Designing a minibinder against a bacterial abasic site processing protein

The target was a bacterial abasic site processing protein.

Target sequence: MCGRYSLGVSPEDLQDFFDLDRIPDSVPRYNIAPSTPVVAIRAIAGLRRADPLRWGLIPHWAKEARSGYSMINARAETVAIKPAFRDAFRRRRCLIPADGFYEWQARPGSRVKQPYFISRADGAPLAMAGLWERWRDPSGDVIESCAVIVTSANPLLRPIHDRMPVLLDPEQFEAWLDPSNGDTESLQGLLRPYPAEYLKAEPVSRSVNDPRHDDAALRDPQSDSESE

Starting binder: DIEEFMLEYFKYLLDLYGKDADKAEEILEKNPEIKEKFREAFDKLEEKNKDEPNADVLNVEDIDDEVQDELAELVKKWIKKNQ

A model of the two together, with the target as the first chain:
């Protein structure tokens, strides 16, 4: 499960990196957890717009708003065919920006997992591939929600965790975000593990385990053997 | 809690195959063989994630695809018998 990340990127840097139509109304969050509103980027009327979407996808055809917490990830291998995701994959794609994400490494003979912070080696933002849904209940209330697409781990992540978010490059944003792009075979080809050489993974304090901690220092590197 | 997530996934499958999910709890109680299979899958999922910092968030996409297919087939069979 890919279930924690950081977005410490300034609104101005988000606008510049993603070519947004306006500076987003966002604040830094260093320990983003499921079931909270998250920044999602969509193409609307030919413009890229950042909006808050609930992390925990509710399929548009659902008869009631269940927790949605159980649909925080979509597996790249089946996203085009799974009923919860296939329509969103065709028509409702988004980017979920981050400055990095957290994964926990199981240690042989230990119940304590080591958290790592994974980010770009060059310090640029990450763009996680996502899906979104607009759900309307019988009373007319609307919930917009999203899920992160996940794929197999690259060589950097493999010693840490067996899955990673799908990460896209700026050259891929237009094709990914275009709601009229129906070339799902080409889009499926984008859902590959990001090359390890462009990422770094650094051990961090177990303070990140508590989602109530929201401090930029959660991303600070620690010694792997000393992080406990 | 695990029973709540299990019930939500069963409701999702009922909705997906065109059945009214309002009676999902009643259906599970009347069909213990179906309920047992769902619980078995979610107990394994909970065990897999018990030491994770997000242990109270269960992602159904972490259930093996073969098991997900088995659960879907159980629901489809029940719907066919109860059309």
């Amino acid at each position: 499960m890919c279930g924690r990340y950081s977005l410490g990127v300034s609104p101005e840097d988000l606008q510049d990196f993603f070519d947004l139509d306006r500076i987003p109304d966002s604040v830094p969050r260093y320990n983003i957890a499921p079931s909270t509103p998250v920044v999602a980027i969509r193409a609307i009327a030919g413009l890229r717009r950042a909006d808050p979407l609930r992390w925990g996808l509710i399929p548009h055809w659902a008869k009631e708003a269940r927790s949605g917490y159980s649909m925080i990830n979509a597996r790249a291998e089946t996203v085009a065919i799974k009923p919860a995701f296939r329509d969103a994959f065709r028509r409702r794609r988004c980017l979920i920006p981050a400055d990095g994400f957290y994964e926990w490494q199981a240690r042989p003979g230990s119940r304590v997992k080591q958290p790592y912070f994974i980010s770009r080696a060059d310090g640029a933002p990450l763009a996680m591939a996502g899906l979104w849904e607009r759900w309307r209940d019988p009373s007319g209330d609307v919930i917009e929600s999203c899920a992160v697409i996940v794929t197999s781990a690259n060589p950097l992540l493999r010693p840490i965790h067996d899955r990673m978010p799908v990460l896209l490059d700026p050259e891929q944003f237009e094709a990914w975000l275009d709601p009229s792009n129906g070339d799902t075979e080409s889009l499926q080809g984008l859902l590959r593990p990001y090359p390890a050489e462009y990422l770094k993974a650094e051990p961090v304090s177990r303070s990140v385990n508590d989602p109530r901690h929201d401090d930029a220092a959660l991303r600070d590197p620690q010694s792997d053997s000393e992080s406990e | 809690d695990i029973e709540e997530f299990m019930l939500e996934y069963f409701k999702y499958l009922l909705d997906l195959y065109g059945k009214d999910a309002d009676k999902a709890e009643e259906i599970l109680e009347k069909n213990p063989e179906i309920k047992e299979k769902f619980r078995e899958a979610f107990d394994k999922l909970e065990e897999k994630n018990k030491d994770e910092p997000n242990a109270d968030v269960l992602n159904v996409e972490d259930i093996d695809d073969e098991v997900q297919d088995e659960l879907a087939e159980l629901v489809k069979k029940w719907i066919k018998k109860n059309q």

All structures and effects on binding here are computational calls drawn from a predicted interface, and none was measured.

The first variant changed Glu8 to Leu, Asp15 to Ser and Leu16 to Phe in binder helix 1, and predicted affinity was about the same. Phe16 kept the leucine's contacts with target Trp61 and Pro83 and added Arg86, Leu8 added target Glu64, and Ser15 lost target Lys63. The extra packing brought no evident benefit, so the starting design remained the parent.

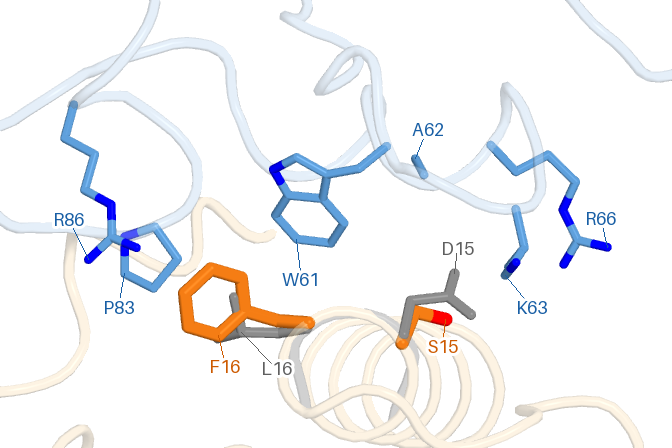
Leu16 to Phe and Asp15 to Ser, with old side chains gray, new ones orange, and target residues including Trp61, Lys63, Pro83 and Arg86 blue. These views use one predicted model apiece and draw its polar contacts as dashes; the text follows the consensus of the predictions, so the two can differ.

Changing Lys11 to Ala and Tyr12 to Trp in the same helix lowered predicted affinity. Trp12 touched target Trp61, Met71 and Ala84 as the tyrosine had, while Ala11 lost a salt bridge to target Glu64. Either the missing charge or the bulkier ring could be responsible.

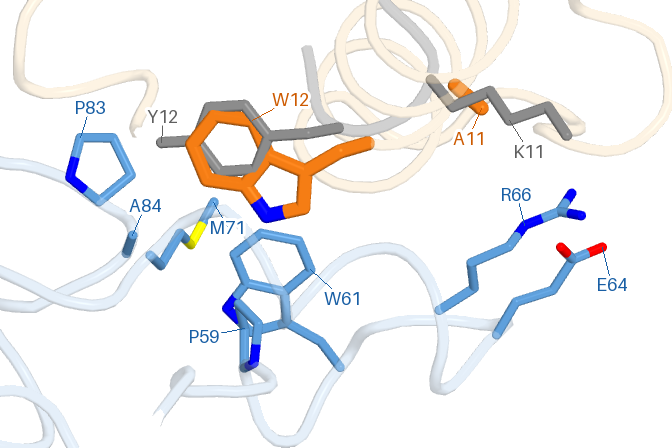
Tyr12 to Trp and Lys11 to Ala beside target Trp61, Glu64, Met71 and Ala84.

With Asp15 to Gln and Asp65 to Gln, computed binding hardly moved. Gln15 kept target Lys63 but lost Trp61. In helix 4, Gln65 traded a salt bridge with target Lys82 for a hydrogen bond and touched Thr78, suggesting that a neutral polar partner can serve that lysine.

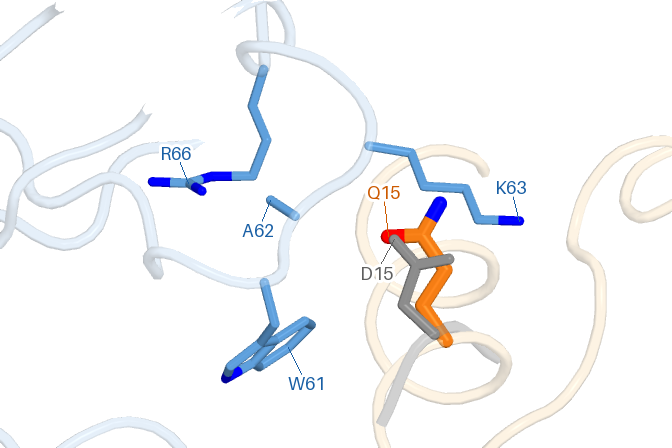
Asp15 to Gln near target Trp61, Lys63 and Arg66.

A variant with Pro53 to Met and Asn59 to Leu was predicted to bind far more weakly. In the parent, both sat in the loop between helices 3 and 4, Pro53 against target Trp104 and Asn209, and Asn59 against target Ile72 with a hydrogen bond to Asn73. The variant could not be placed reliably, so lost loop rigidity and lost hydrogen bonding are only possible explanations.

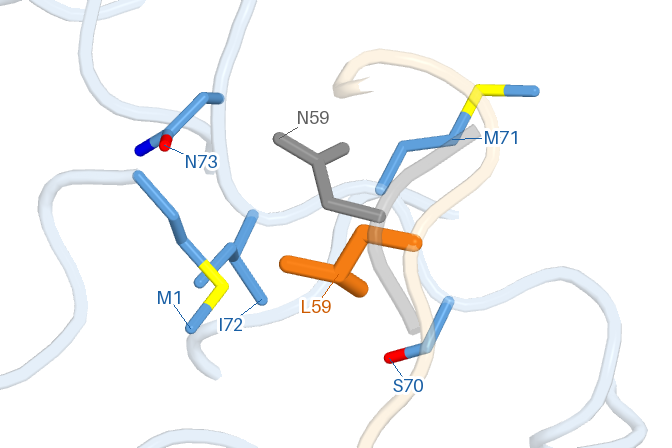
Asn59 to Leu with target Ser70, Ile72 and Asn73.

Predicted affinity decreased with Lys11 to Ala, Asp15 to Tyr and Val60 to Ser. Val60 in the loop had made a backbone-to-backbone hydrogen bond with target Ser70, which Ser60 only grazed. Valine favors an extended backbone and may have supported that pairing. However, Ala11 also lost its salt bridge, and Tyr15 exchanged target Lys63 for His60.

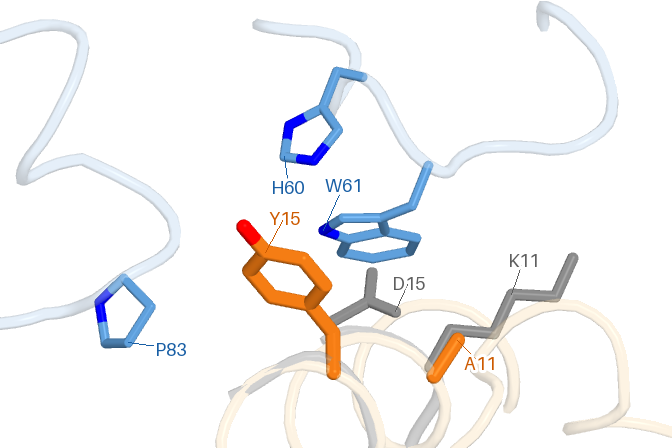
Asp15 to Tyr and Lys11 to Ala near target His60, Trp61 and Pro83, with the old binder laid onto the new pose.

Next came Glu4 to Lys and Asn59 to Asp, and predicted affinity increased. Lys4 in helix 1 just brushed target Ser67, where the glutamate had made no lasting contact. Asp59 stayed against target Ile72 and now hydrogen bonded to the backbone of Asn73. A carboxylate is a good acceptor for a backbone NH, which may explain the gain, though neither replacement was tested alone. This variant became the parent.

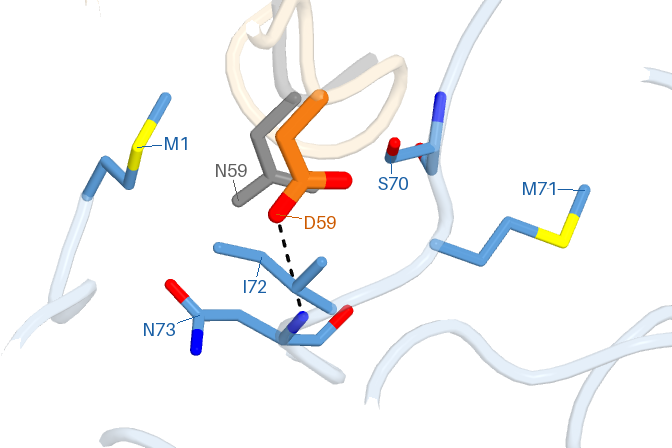
Asn59 to Asp beside target Met71, Ile72 and Asn73.

Glu8 to Val, Lys11 to Glu and Asp15 to Gln together made predicted binding weaker. The salt bridge to target Arg66 moved from binder position 15 to 11, Gln15 bonded to the backbone of target Lys63, and Val8 lacked the glutamate's contact with target Tyr69. Losing that aromatic contact may have outweighed the new polar ones.

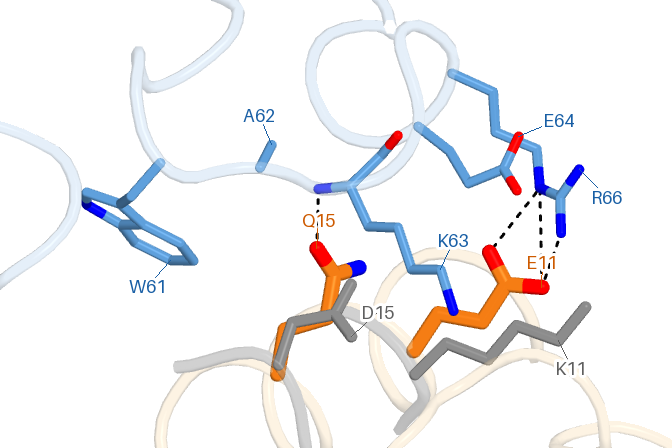
Asp15 to Gln and Lys11 to Glu with target Ala62, Lys63 and Arg66.

Computed binding went down sharply with the loop replacements Glu52 to Gln, Glu61 to Val and Asp62 to Ala. In the parent, Glu52 paired with target Lys113, while Glu61 paired with target Lys82 and bonded to the backbone of Arg75. Asp62 scarcely reached target Met1. No dependable arrangement emerged for the variant, but removing three acids plausibly left this basic surface without partners.

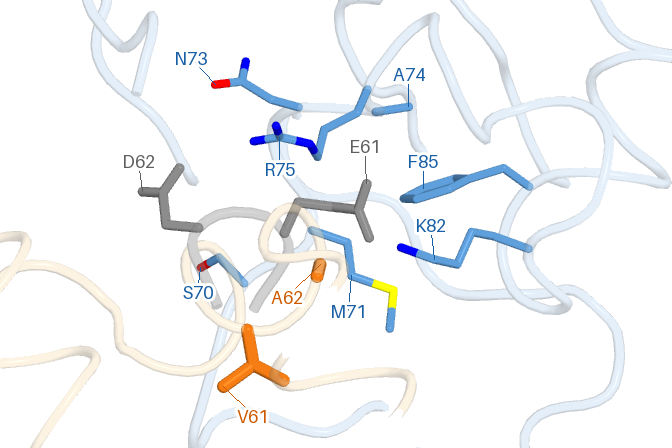
Glu61 to Val and Asp62 to Ala, laid onto the earlier design's pose, near target Arg75, Lys82 and Phe85.

For Lys11 to Glu, Glu52 to Asp and Asn54 to Ser, predicted affinity was lower. Glu11 lost touch with target Arg66, Asp52 lost the salt bridge to target Lys113, and Ser54 lost the hydrogen bonds to target Arg4 and the Gly3 backbone. Both new loop side chains were probably too short to reach their partners.

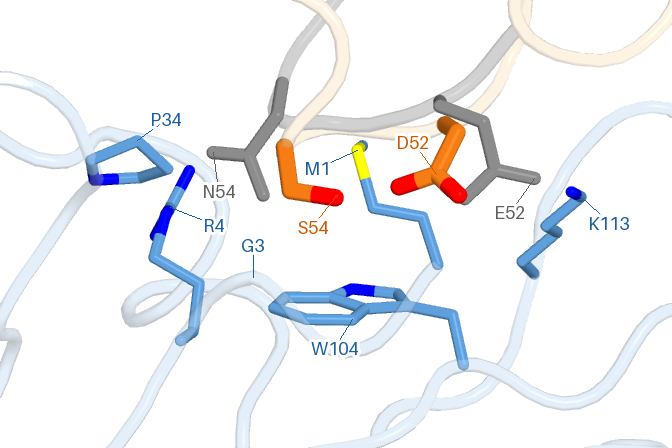
Asn54 to Ser and Glu52 to Asp near target Gly3, Arg4 and Lys113.

The variant with Leu13 to Phe, Lys19 to Tyr and Asp69 to Glu was predicted to bind far more tightly and became the parent. These residues lay in helix 1, the following loop and helix 4, and none of the new side chains held a target contact. Elsewhere, binder Lys4 settled against target Ser67 and Gly68, hydrogen bonding to the serine. The contacts do not explain so large a gain, though altered packing within the binder might.

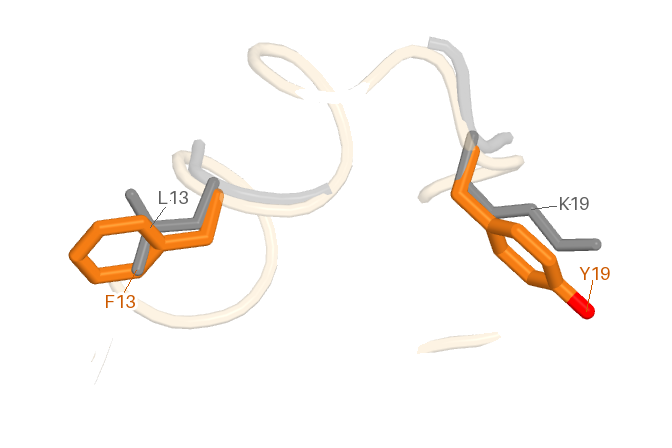
Lys19 to Tyr and Leu13 to Phe, with no target residue close enough to draw.

Asn54 to Tyr with Asp65 to Ser gave much lower predicted affinity. Tyr54 leaned on target Trp104 and bonded to Arg4 through its own backbone, giving up the asparagine's side-chain hydrogen bonds. Ser65 lost salt bridges to target Arg75 and Lys82, and binder Lys4 lost its new contacts. Either replacement could have done the damage.

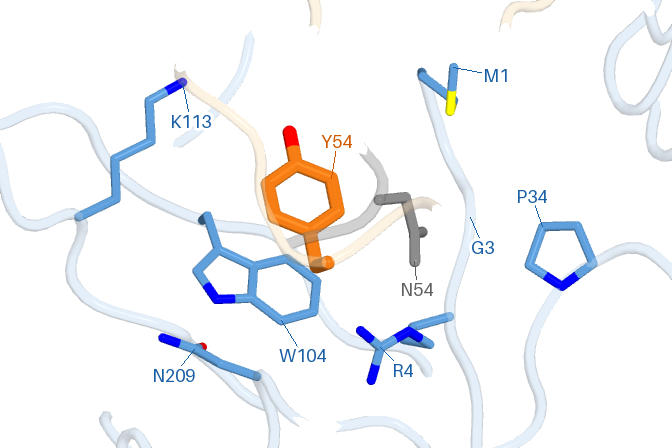
Asn54 to Tyr among target Gly3, Arg4 and Trp104.

Computed binding went up with Phe5 to Ala, Met6 to Ala and Glu8 to Ser, and all three were carried forward. Ala5 largely released target Tyr69, while Ser8 kept that contact but shed the glutamate's bonds to the target backbone. Position 6 made no stable contact either way. Binder Phe42 in helix 3 now reached Tyr69, so trimming helix 1 may have let the target ring nestle further in.

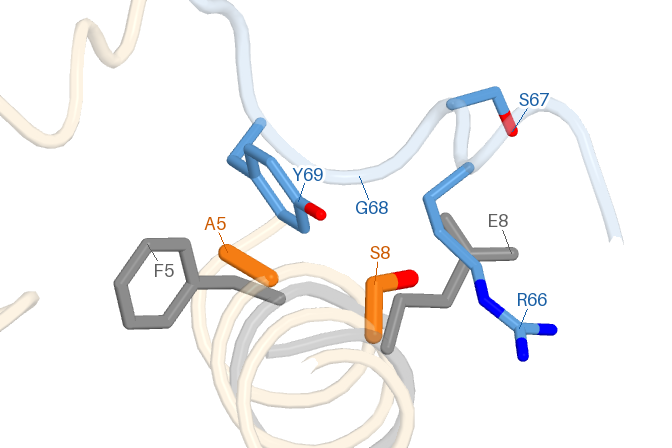
Glu8 to Ser and Phe5 to Ala beside target Ser67, Gly68 and Tyr69.

Lys4 to Glu and Asn54 to Asp left predicted affinity essentially unchanged, and the parent was kept. Glu4 still hydrogen bonded to target Ser67 despite the reversed charge. Asp54 replaced the bonds to target Gly3 and Arg4 with a salt bridge to Arg4, apparently a fair exchange.

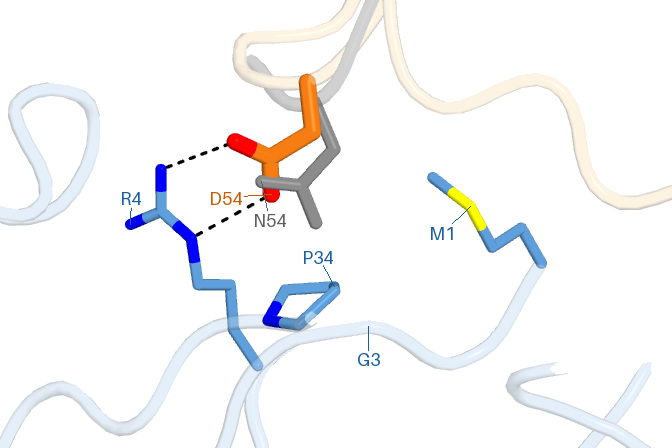
Asn54 to Asp near target Gly3 and Arg4.

Predicted binding was weaker after changing Glu61 to Asn and Gln68 to Gly. Both original residues had engaged target Lys82, and neither new one did. The shorter Asn61 bonded to the backbone of target Asn73 instead of Arg75, and the binder shifted on the target. Losing the hold on Lys82 is a likely cause, and glycine may also have loosened helix 4.

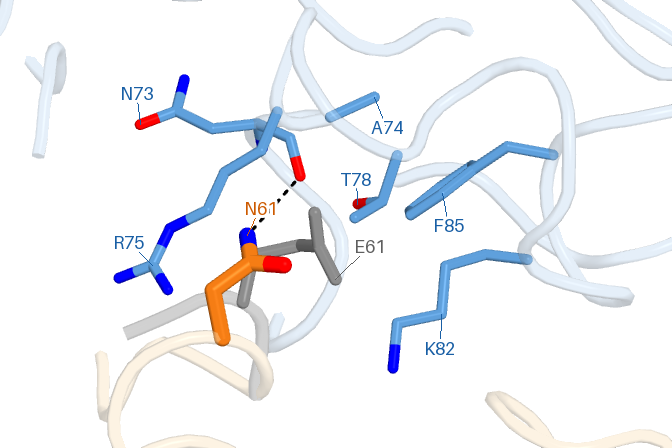
Glu61 to Asn with target Asn73, Arg75 and Lys82.

Leu16 to Trp, Asn54 to Gln and Asp59 to Leu decreased predicted affinity greatly. The modelled complex was too uncertain to read new contacts from. Tryptophan may have crowded target Trp61 and Pro83, and glutamine may have overshot target Arg4. A leucine side chain at binder position 59 could not hydrogen bond to target Asn73.

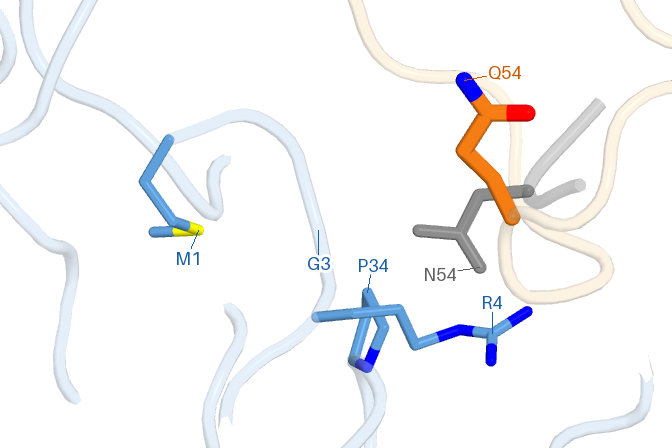
Asn54 to Gln near target Met1, Gly3 and Arg4.

With Lys4 to Glu, Glu52 to Asn and Ala55 to Gly, predicted binding stayed about level, and the parent was retained. Glu4 kept the bond to target Ser67, and Gly55, like the alanine, made no stable contact. Asn52 lost the salt bridge to target Lys113 and binder Asn54 lost its bond to target Gly3, suggesting that neither interaction was essential.

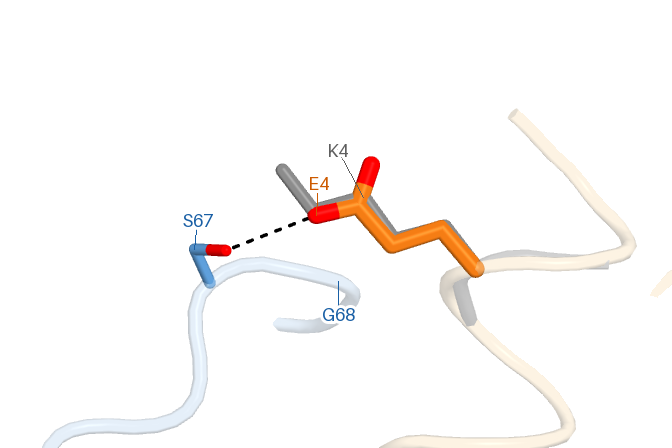
Lys4 to Glu beside target Ser67 and Gly68.

The best design overall carried Glu4 to Lys, Phe5 to Ala, Met6 to Ala, Glu8 to Ser, Leu13 to Phe, Lys19 to Tyr, Asn59 to Asp and Asp69 to Glu. Its interface was modelled with confidence, and its predicted affinity was far higher than the starting binder's.

Final sequence: DIEKAALSYFKYFLDLYGYDADKAEEILEKNPEIKEKFREAFDKLEEKNKDEPNADVLDVEDIDDEVQEELAELVKKWIKKNQ

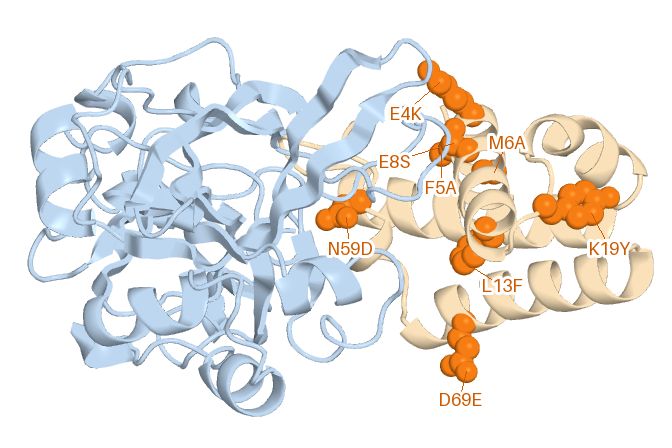
The whole final complex, with the target pale blue, the binder pale orange and side chains that differ from the start as orange spheres.

For this target, the predictions favor a binder loop with polar side chains of well-matched length: Asn or Asp at 54 for target Arg4, Asp59 for the backbone of target Asn73, and Glu61 for target Arg75 and Lys82, backed by polar residues at 65 and 68. They also favor keeping Pro53 against target Trp104 and Val60 paired with target Ser70. In helix 1, Tyr12 and Leu or Phe at 16 cover the hydrophobic patch around target Trp61, while small residues at 5 and 8 appear to leave room for target Tyr69. Binder Phe13, Tyr19 and Glu69 are worth keeping as a set despite making no direct contact.

The predictions argue against Leu at binder position 59, Ser, Tyr or Gln at 54, Val or Asn at 61, and replacing Lys11. Each appeared only in variants with weaker predicted binding, but always alongside other replacements, so their individual costs remain inferences.